Designing a nanobody against ribosomal protein bS6m

A lone phenylalanine is the only aromatic residue in the site considered here, a patch of helix and strands on the small ribosomal subunit protein bS6m of Saccharomycetales yeast.

Target: MLYELVAIARVTNPSVVTTEAKAVASTIGKLIIQNRGVVRQIKSIRVGNLPKVMTKDQEQHFQGCKFMMLFDSSTGVQSEILRTLKADPRVIRSMITKVTDKRLAAESSLDKSSK

Starting nanobody: QVQLQESGGGLVQPGGSLRLSCAASGFTVSNYDVSWVRQAPGEGREWVSYIFVEDGTIYYADSVKGRFTIARDNVKNTLYLLMDSLKSDDTAVYYCARISYSEEEFQSGGNLVVWGQGTQVTVSS

Structure prediction before any mutation:
């Protein structure tokens, strides 16, 4: 099954704002591969101040690095990945959603529509 | 421009051998984590082999261990998949991918996984 992961990693050192996000993405990428998955895409979405203050483990965060991963895995592996993200102190927010064939079909239609 | 292009696919009999090539441009292949992935007709993508550049570790899927070998040629900047003892179950489109990225690339916000367009391998008697 195809899944989309969206996560926000913390920024503890303003001089290296993407380091923890990159480390999380690498850790999750290795877990996907070790569990017979495929990593299709990784994108850094936004780095900087959060649109609002976010709290995780009674700690406030004002900056973050949002990224996404698109991957293939079993439902069981996807659940393990989400548990890993929720337990990781570097991860402020995380969500995994199932991607339908509609997203792939819409991409092809948009390419044809845009000419 | 970071690009990958596969070649070397074709029709082969069971028990045969084939070498796939993946030419890289816009980056040095030995400096990045790279892999081969395959997709059989009507199925999802299946991971085949991986090279992690950090420690040089190579991994193979259980279905191909002992039969397939991943290799690099730094002079030609090319990734290879050497396939021996081919079976009908190996019939698929084979893709190469770059799955690591620089700090600068991560910050740029583009797609960080680079895929080739694929090469067809057909194993049939």
């Amino acid at each position: 099954m195809l899944y989309e992961l969206v996560a926000i990693a913390r920024v503890t050192n303003p001089s290296v704002v993407t380091t923890e996000a990159k480390a999380v993405a690498s850790t999750i990428g290795k877990l996907i591969i070790q569990n017979r998955g495929v990593v299709r895409q990784i994108k850094s979405i936004r780095v900087g101040n959060l649109p609002k203050v976010m709290t995780k483990d009674q700690e406030q965060h004002f900056q973050g690095c949002k990224f996404m991963m698109l991957f293939d895995s079993s439902t069981g592996v996807q659940s393990e990945i989400l548990r890993t993200l929720k337990a990781d102190p570097r991860v402020i927010r995380s969500m995994i959603t199932k991607v339908t064939d509609k997203r792939l079909a819409a991409e092809s239609s948009l390419d044809k529509s845009s000419k | 421009q970071v690009q990958l292009q596969e070649s070397g696919g074709g029709l082969v009999q069971p028990g045969g051998s084939l070498r796939l090539s993946c030419a890289a441009s816009g980056f040095t292949v030995s400096n990045y984590d790279v892999s081969w992935v395959r997709q059989a007709p009507g199925e999802g993508r299946e991971w085949v082999s991986y090279i992690f550049v950090e420690d040089g570790t190579i991994y193979y899927a259980d279905s191909v261990k002992g039969r397939f070998t991943i290799a690099r040629d730094n002079v030609k900047n090319t990734l290879y998949l050497l396939m021996d003892s081919l079976k009908s179950d190996d019939t698929a489109v084979y893709y190469c991918a770059r799955i690591s990225y620089s700090e600068e690339e991560f910050q740029s916000g583009g797609n960080l996984v680079v895929w080739g367009q694929g090469t067809q391998v057909t194993v049939s008697s």

Numbering is sequential along each chain and follows no antibody scheme. The phenylalanine is target F67, and the nanobody approaches the site with its framework and its CDR2 and CDR3 loops. Nothing here is measured: the structures are computed, and each outcome comes from comparing modelled interfaces. Every mutant is made from, and compared with, the best design so far.

1. What does N111D do in CDR3? Prediction: it ranks about the same. Both side chains rest against target Q41 and K43, and the added negative charge brings no evident benefit here. The starting design stays.

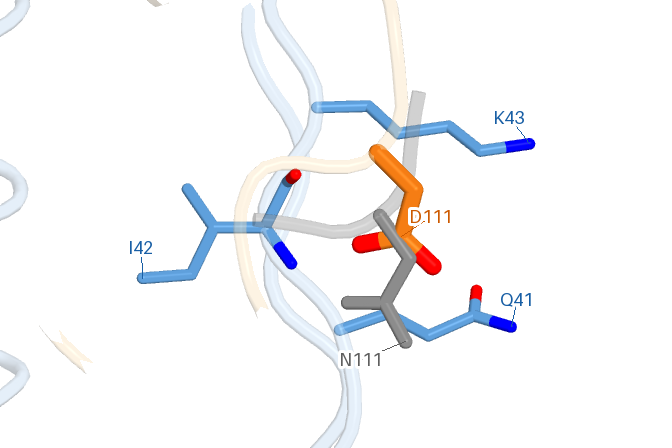
N111D beside target Q41, I42 and K43, with the old side chain gray, the new one orange and target residues blue. In every panel, a dashed line is a polar contact in that particular model; only those that persist from model to model count as bonds in the text.

2. How does L112W fare in CDR3? Prediction: it ranks far lower. The leucine lies against target I42, and their backbones share a hydrogen bond. The mutant cannot be placed reliably, perhaps because tryptophan is too bulky for this close pairing.

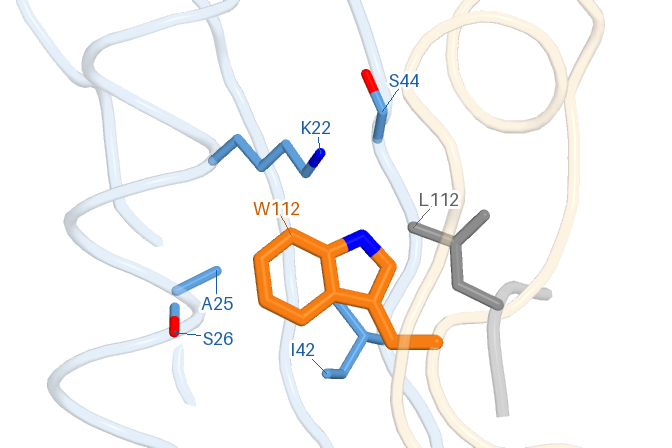
L112W laid onto the earlier pose, near target K22, A25 and I42.

3. What follows from F106N in CDR3? Prediction: predicted affinity falls steeply. The phenylalanine nestles between helix and strands, touching target T18, A21, K22, S44, C65 and F67. A small polar amide probably cannot fill that space, and no dependable pose emerges.

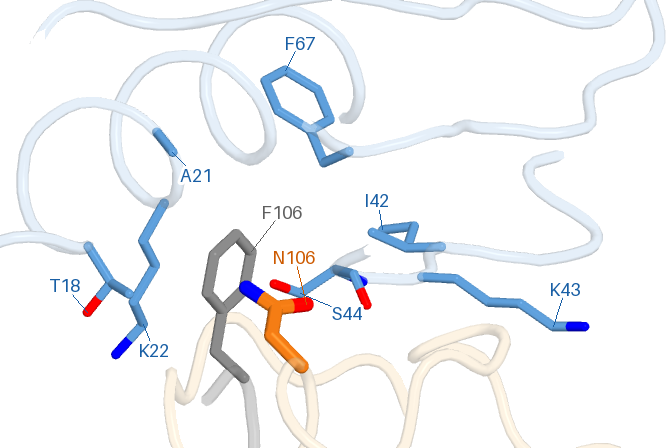
F106N laid onto the earlier pose, near target T18, A21, S44 and F67.

4. What about F52P/S102G/F106I, across CDR2 and CDR3? Prediction: the mutant ranks lower. Proline gives up the contact with target K30, while position 102 still only grazes target K22. Isoleucine no longer reaches target A21, C65 or F67. Poorer filling is a plausible cause, but the mutations' effects cannot be separated.

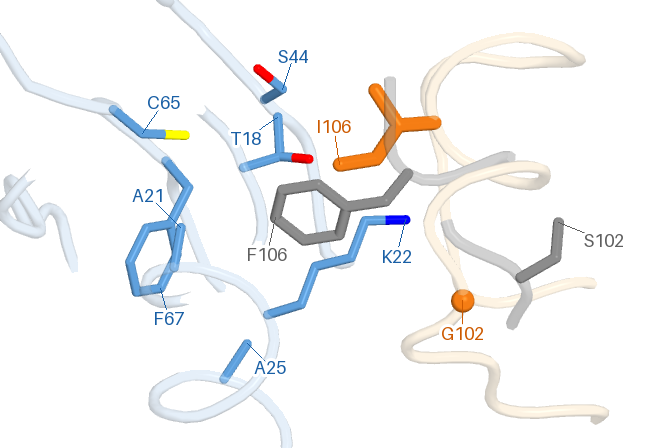
F106I and S102G near target A21, K22, C65 and F67.

5. How does Y50L/Y101F/G109S compare, in the same loops? Prediction: it comes out far behind. Beforehand, binder Y50 touches target I33, binder Y101 meets target K22 and I42, and binder G109 skims target S44. The mutant's placement is too uncertain to single out a cause.

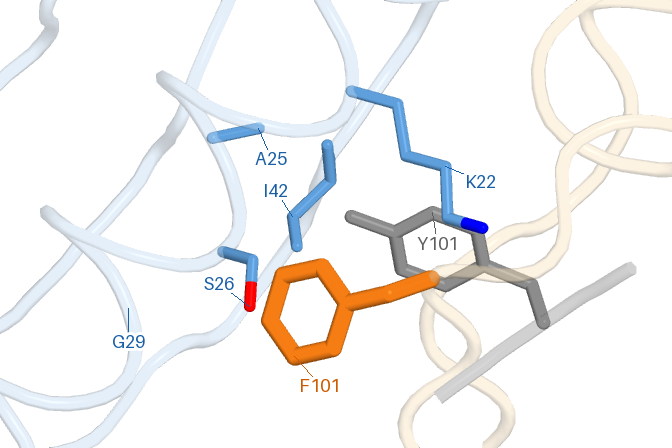
Y101F near target K22, A25, S26 and I42.

6. What is the effect of Q107L in CDR3? Prediction: it is expected to hurt. Leucine still touches target T18 but cannot hydrogen bond to it as glutamine does. Framework V37 and W47 also lose contact with target V38 and I33, respectively, so the missing bond need not be the cause.

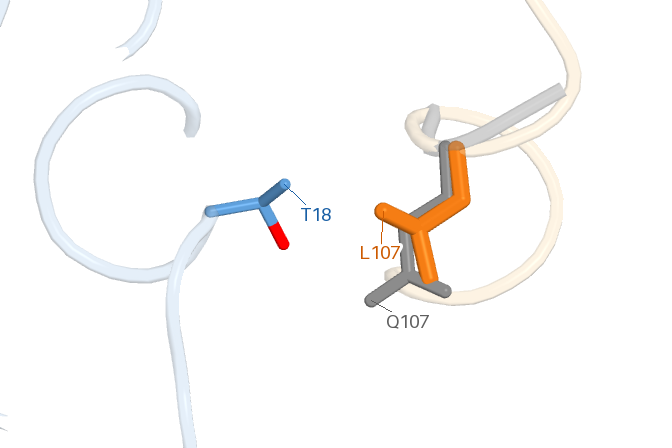
Q107L beside target T18.

7. Where does F52Y/Y101F/E105D rank? Prediction: about level with the starting design. Binder Y52 only brushes target S26 and K30, and position 105 remains without a lasting contact. Binder F101 keeps target I42 and trades K22 for A25 and S26 along the target helix. Gains and losses may cancel.

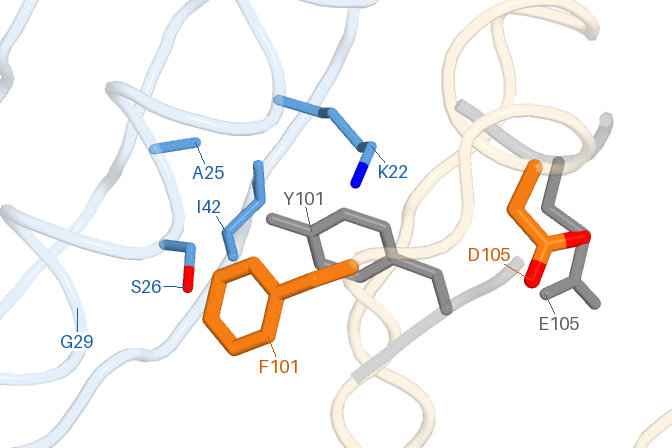
Y101F and E105D near target A25, S26 and I42, with the old binder laid onto the new pose.

8. What does V113L do in CDR3? Prediction: predicted affinity is essentially unchanged. The longer side chain keeps target Q41 and I42 and exchanges target R40 for V39. This strand seems to accommodate either aliphatic residue.

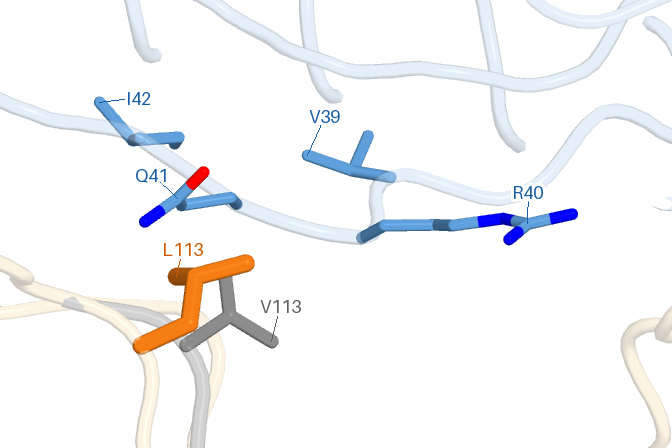
V113L against target V39, R40, Q41 and I42.

9. How does S102G fare alone? Prediction: it ranks far lower. This CDR3 serine hardly touches target K22, so contacts do not explain why the mutant lacks a reliable pose. Glycine may loosen the loop, although the milder drop in mutant 4 suggests that context matters.

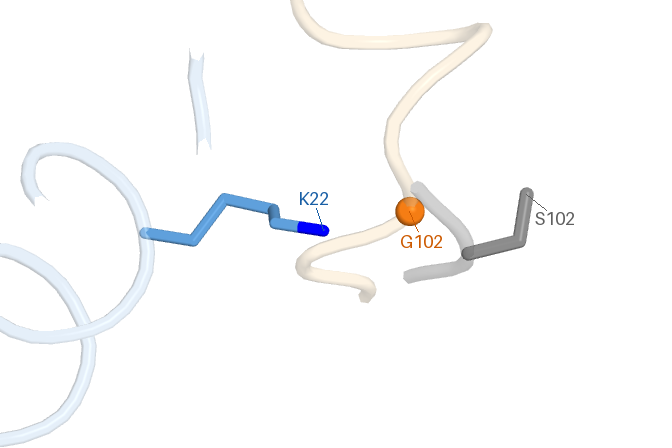
S102G beside target K22.

10. What follows from Y50A/E54R/G109N? Prediction: predicted affinity is lower. Alanine scarcely reaches target I33, and arginine replaces a salt bridge to target K30 with a nearby like charge. Asparagine only grazes target K43 and S44, and the pose shifts. Lost packing and repulsion could both contribute.

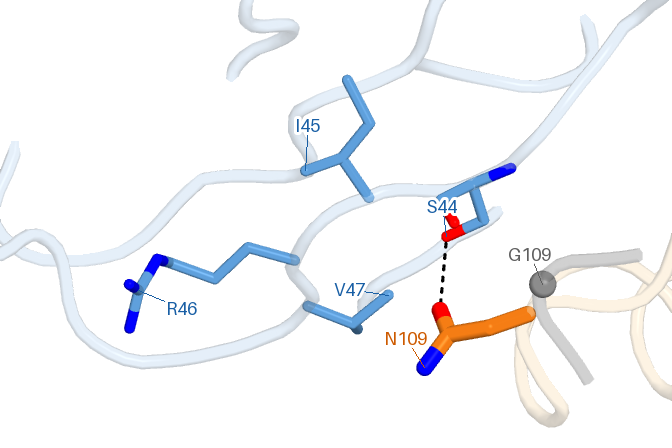
G109N near target S44, I45, R46 and V47.

11. What about V29F/Y101W/Q107E, across CDR1 and CDR3? Prediction: it comes out ahead and becomes the best design so far. Tryptophan keeps target I42, lies over target S26 and G29, and makes a backbone hydrogen bond to target K22. Small helix residues plausibly leave room for its broad ring. Binder E107 touches target T18 without the former hydrogen bond, and binder position 29 still has no steady contact. All three mutations carry forward, with no individual credit established.

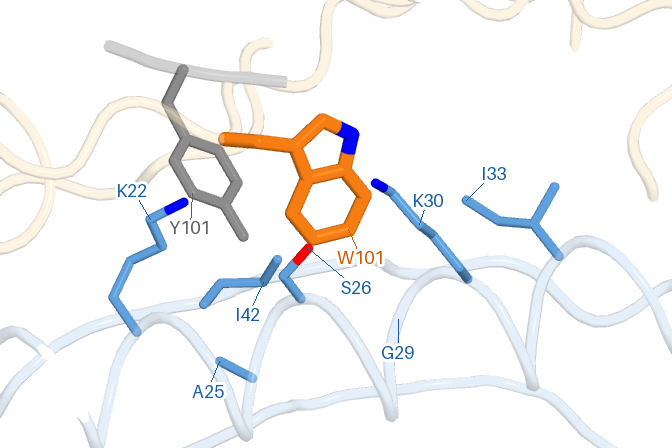
Y101W near target K22, S26, G29 and I42, with the old binder laid onto the new pose.

12. How does F106Q/G109H/N111M compare, all in CDR3? Prediction: predicted affinity falls sharply. The mutations replace the ring against target F67, a glycine skimming target S44, and an asparagine against target Q41 and K43. No trustworthy pose results. Losing the ring is a likely contributor, given mutant 3.

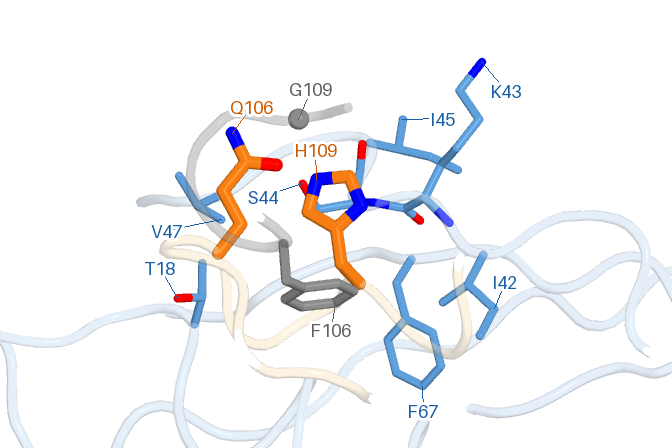
F106Q and G109H laid onto the earlier pose, near target T18, S44 and F67.

13. What does N111D do on top of mutant 11? Prediction: predicted affinity rises, and the mutation is kept. Both residues touch target Q41 and K43 and hydrogen bond to the backbone of target I42. That bond is absent in mutant 1, so the loop may now position the carboxylate better near the lysine. The unchanged contacts alone do not explain the gain.

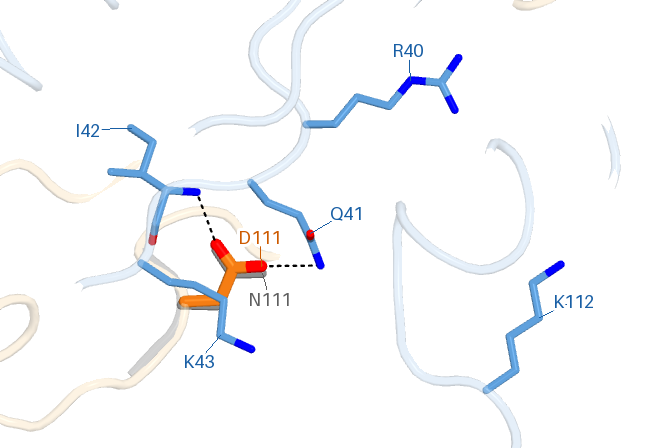
N111D near target Q41, I42 and K43.

14. What is the effect of W101F in CDR3? Prediction: it is expected to hurt greatly. Phenylalanine touches target A25, S26 and I42 but loses target G29 and the hydrogen bond to target K22. Binder E103 also parts from target T19, and binder W47 from target V38. The larger ring may help seat the whole interface.

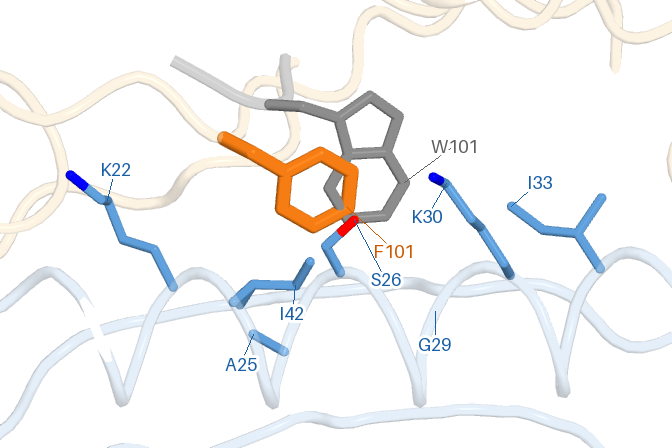
W101F near target K22, A25, S26, G29 and I42.

15. How does G110I fare in CDR3? Prediction: it ranks higher and becomes the best design so far. Either residue only brushes target I42 and K43, and binder W101 loses its contact with target G29, so contacts do not explain the gain. A branched side chain might restrain the loop in a useful shape.

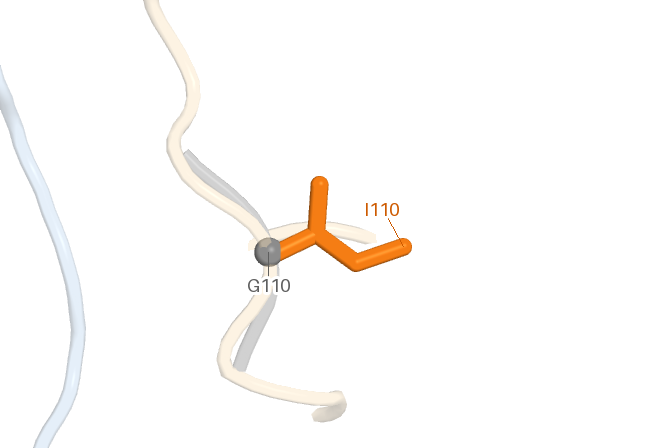
G110I, with no target residue close enough to be drawn.

16. What does F52S do in CDR2? Prediction: it ranks about the same and is not carried forward. Serine gives up the ring's contact with target I33, which binder W47 also loses, while binder W101 regains target G29. The ring at position 52 appears dispensable here.

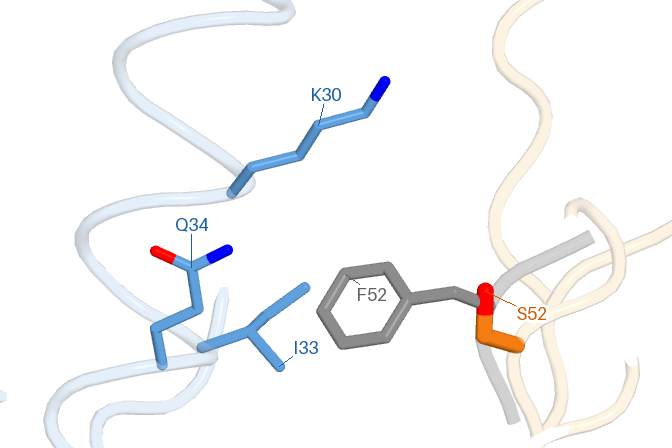
F52S near target K30, I33 and Q34.

The best design overall is mutant 15, which carries V29F/Y101W/Q107E/G110I/N111D. It comes out far ahead of the start in the prediction, and its interface is modelled with confidence.

Final nanobody: QVQLQESGGGLVQPGGSLRLSCAASGFTFSNYDVSWVRQAPGEGREWVSYIFVEDGTIYYADSVKGRFTIARDNVKNTLYLLMDSLKSDDTAVYYCARISWSEEEFESGIDLVVWGQGTQVTVSS

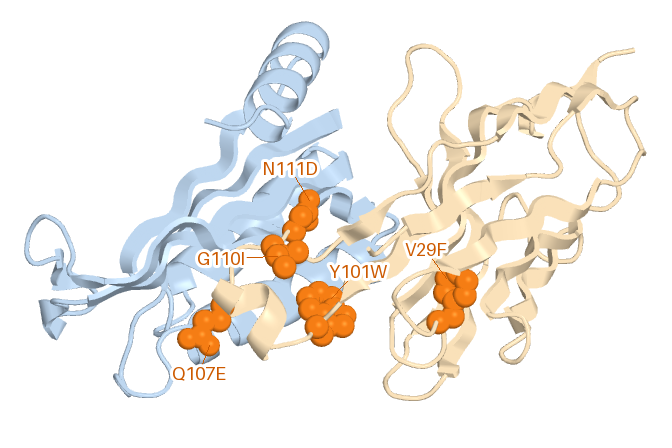
The final complex, with the target pale blue, the binder pale orange and side chains that differ from the start as orange spheres.

The predictions favor a CDR3 that grips both helix and strands. They prefer phenylalanine at binder position 106, reaching toward target F67, and tryptophan at binder position 101, lying along the helix. Binder L112 pairs its backbone with target I42, and either valine or leucine suits binder position 113. In the later designs, aspartate at binder position 111 and isoleucine at 110 are favored too. Framework V37, R45, W47 and W115 cover target I33, V38 and R40, although no mutant tests them.

The changes to avoid in the binder are smaller or polar residues at 106, tryptophan at 112, phenylalanine in place of W101, glycine at 102 and leucine at 107. Keeping binder Y50 against target I33 and an acidic binder E54 opposite target K30 also looks prudent, though that rests only on combined mutations.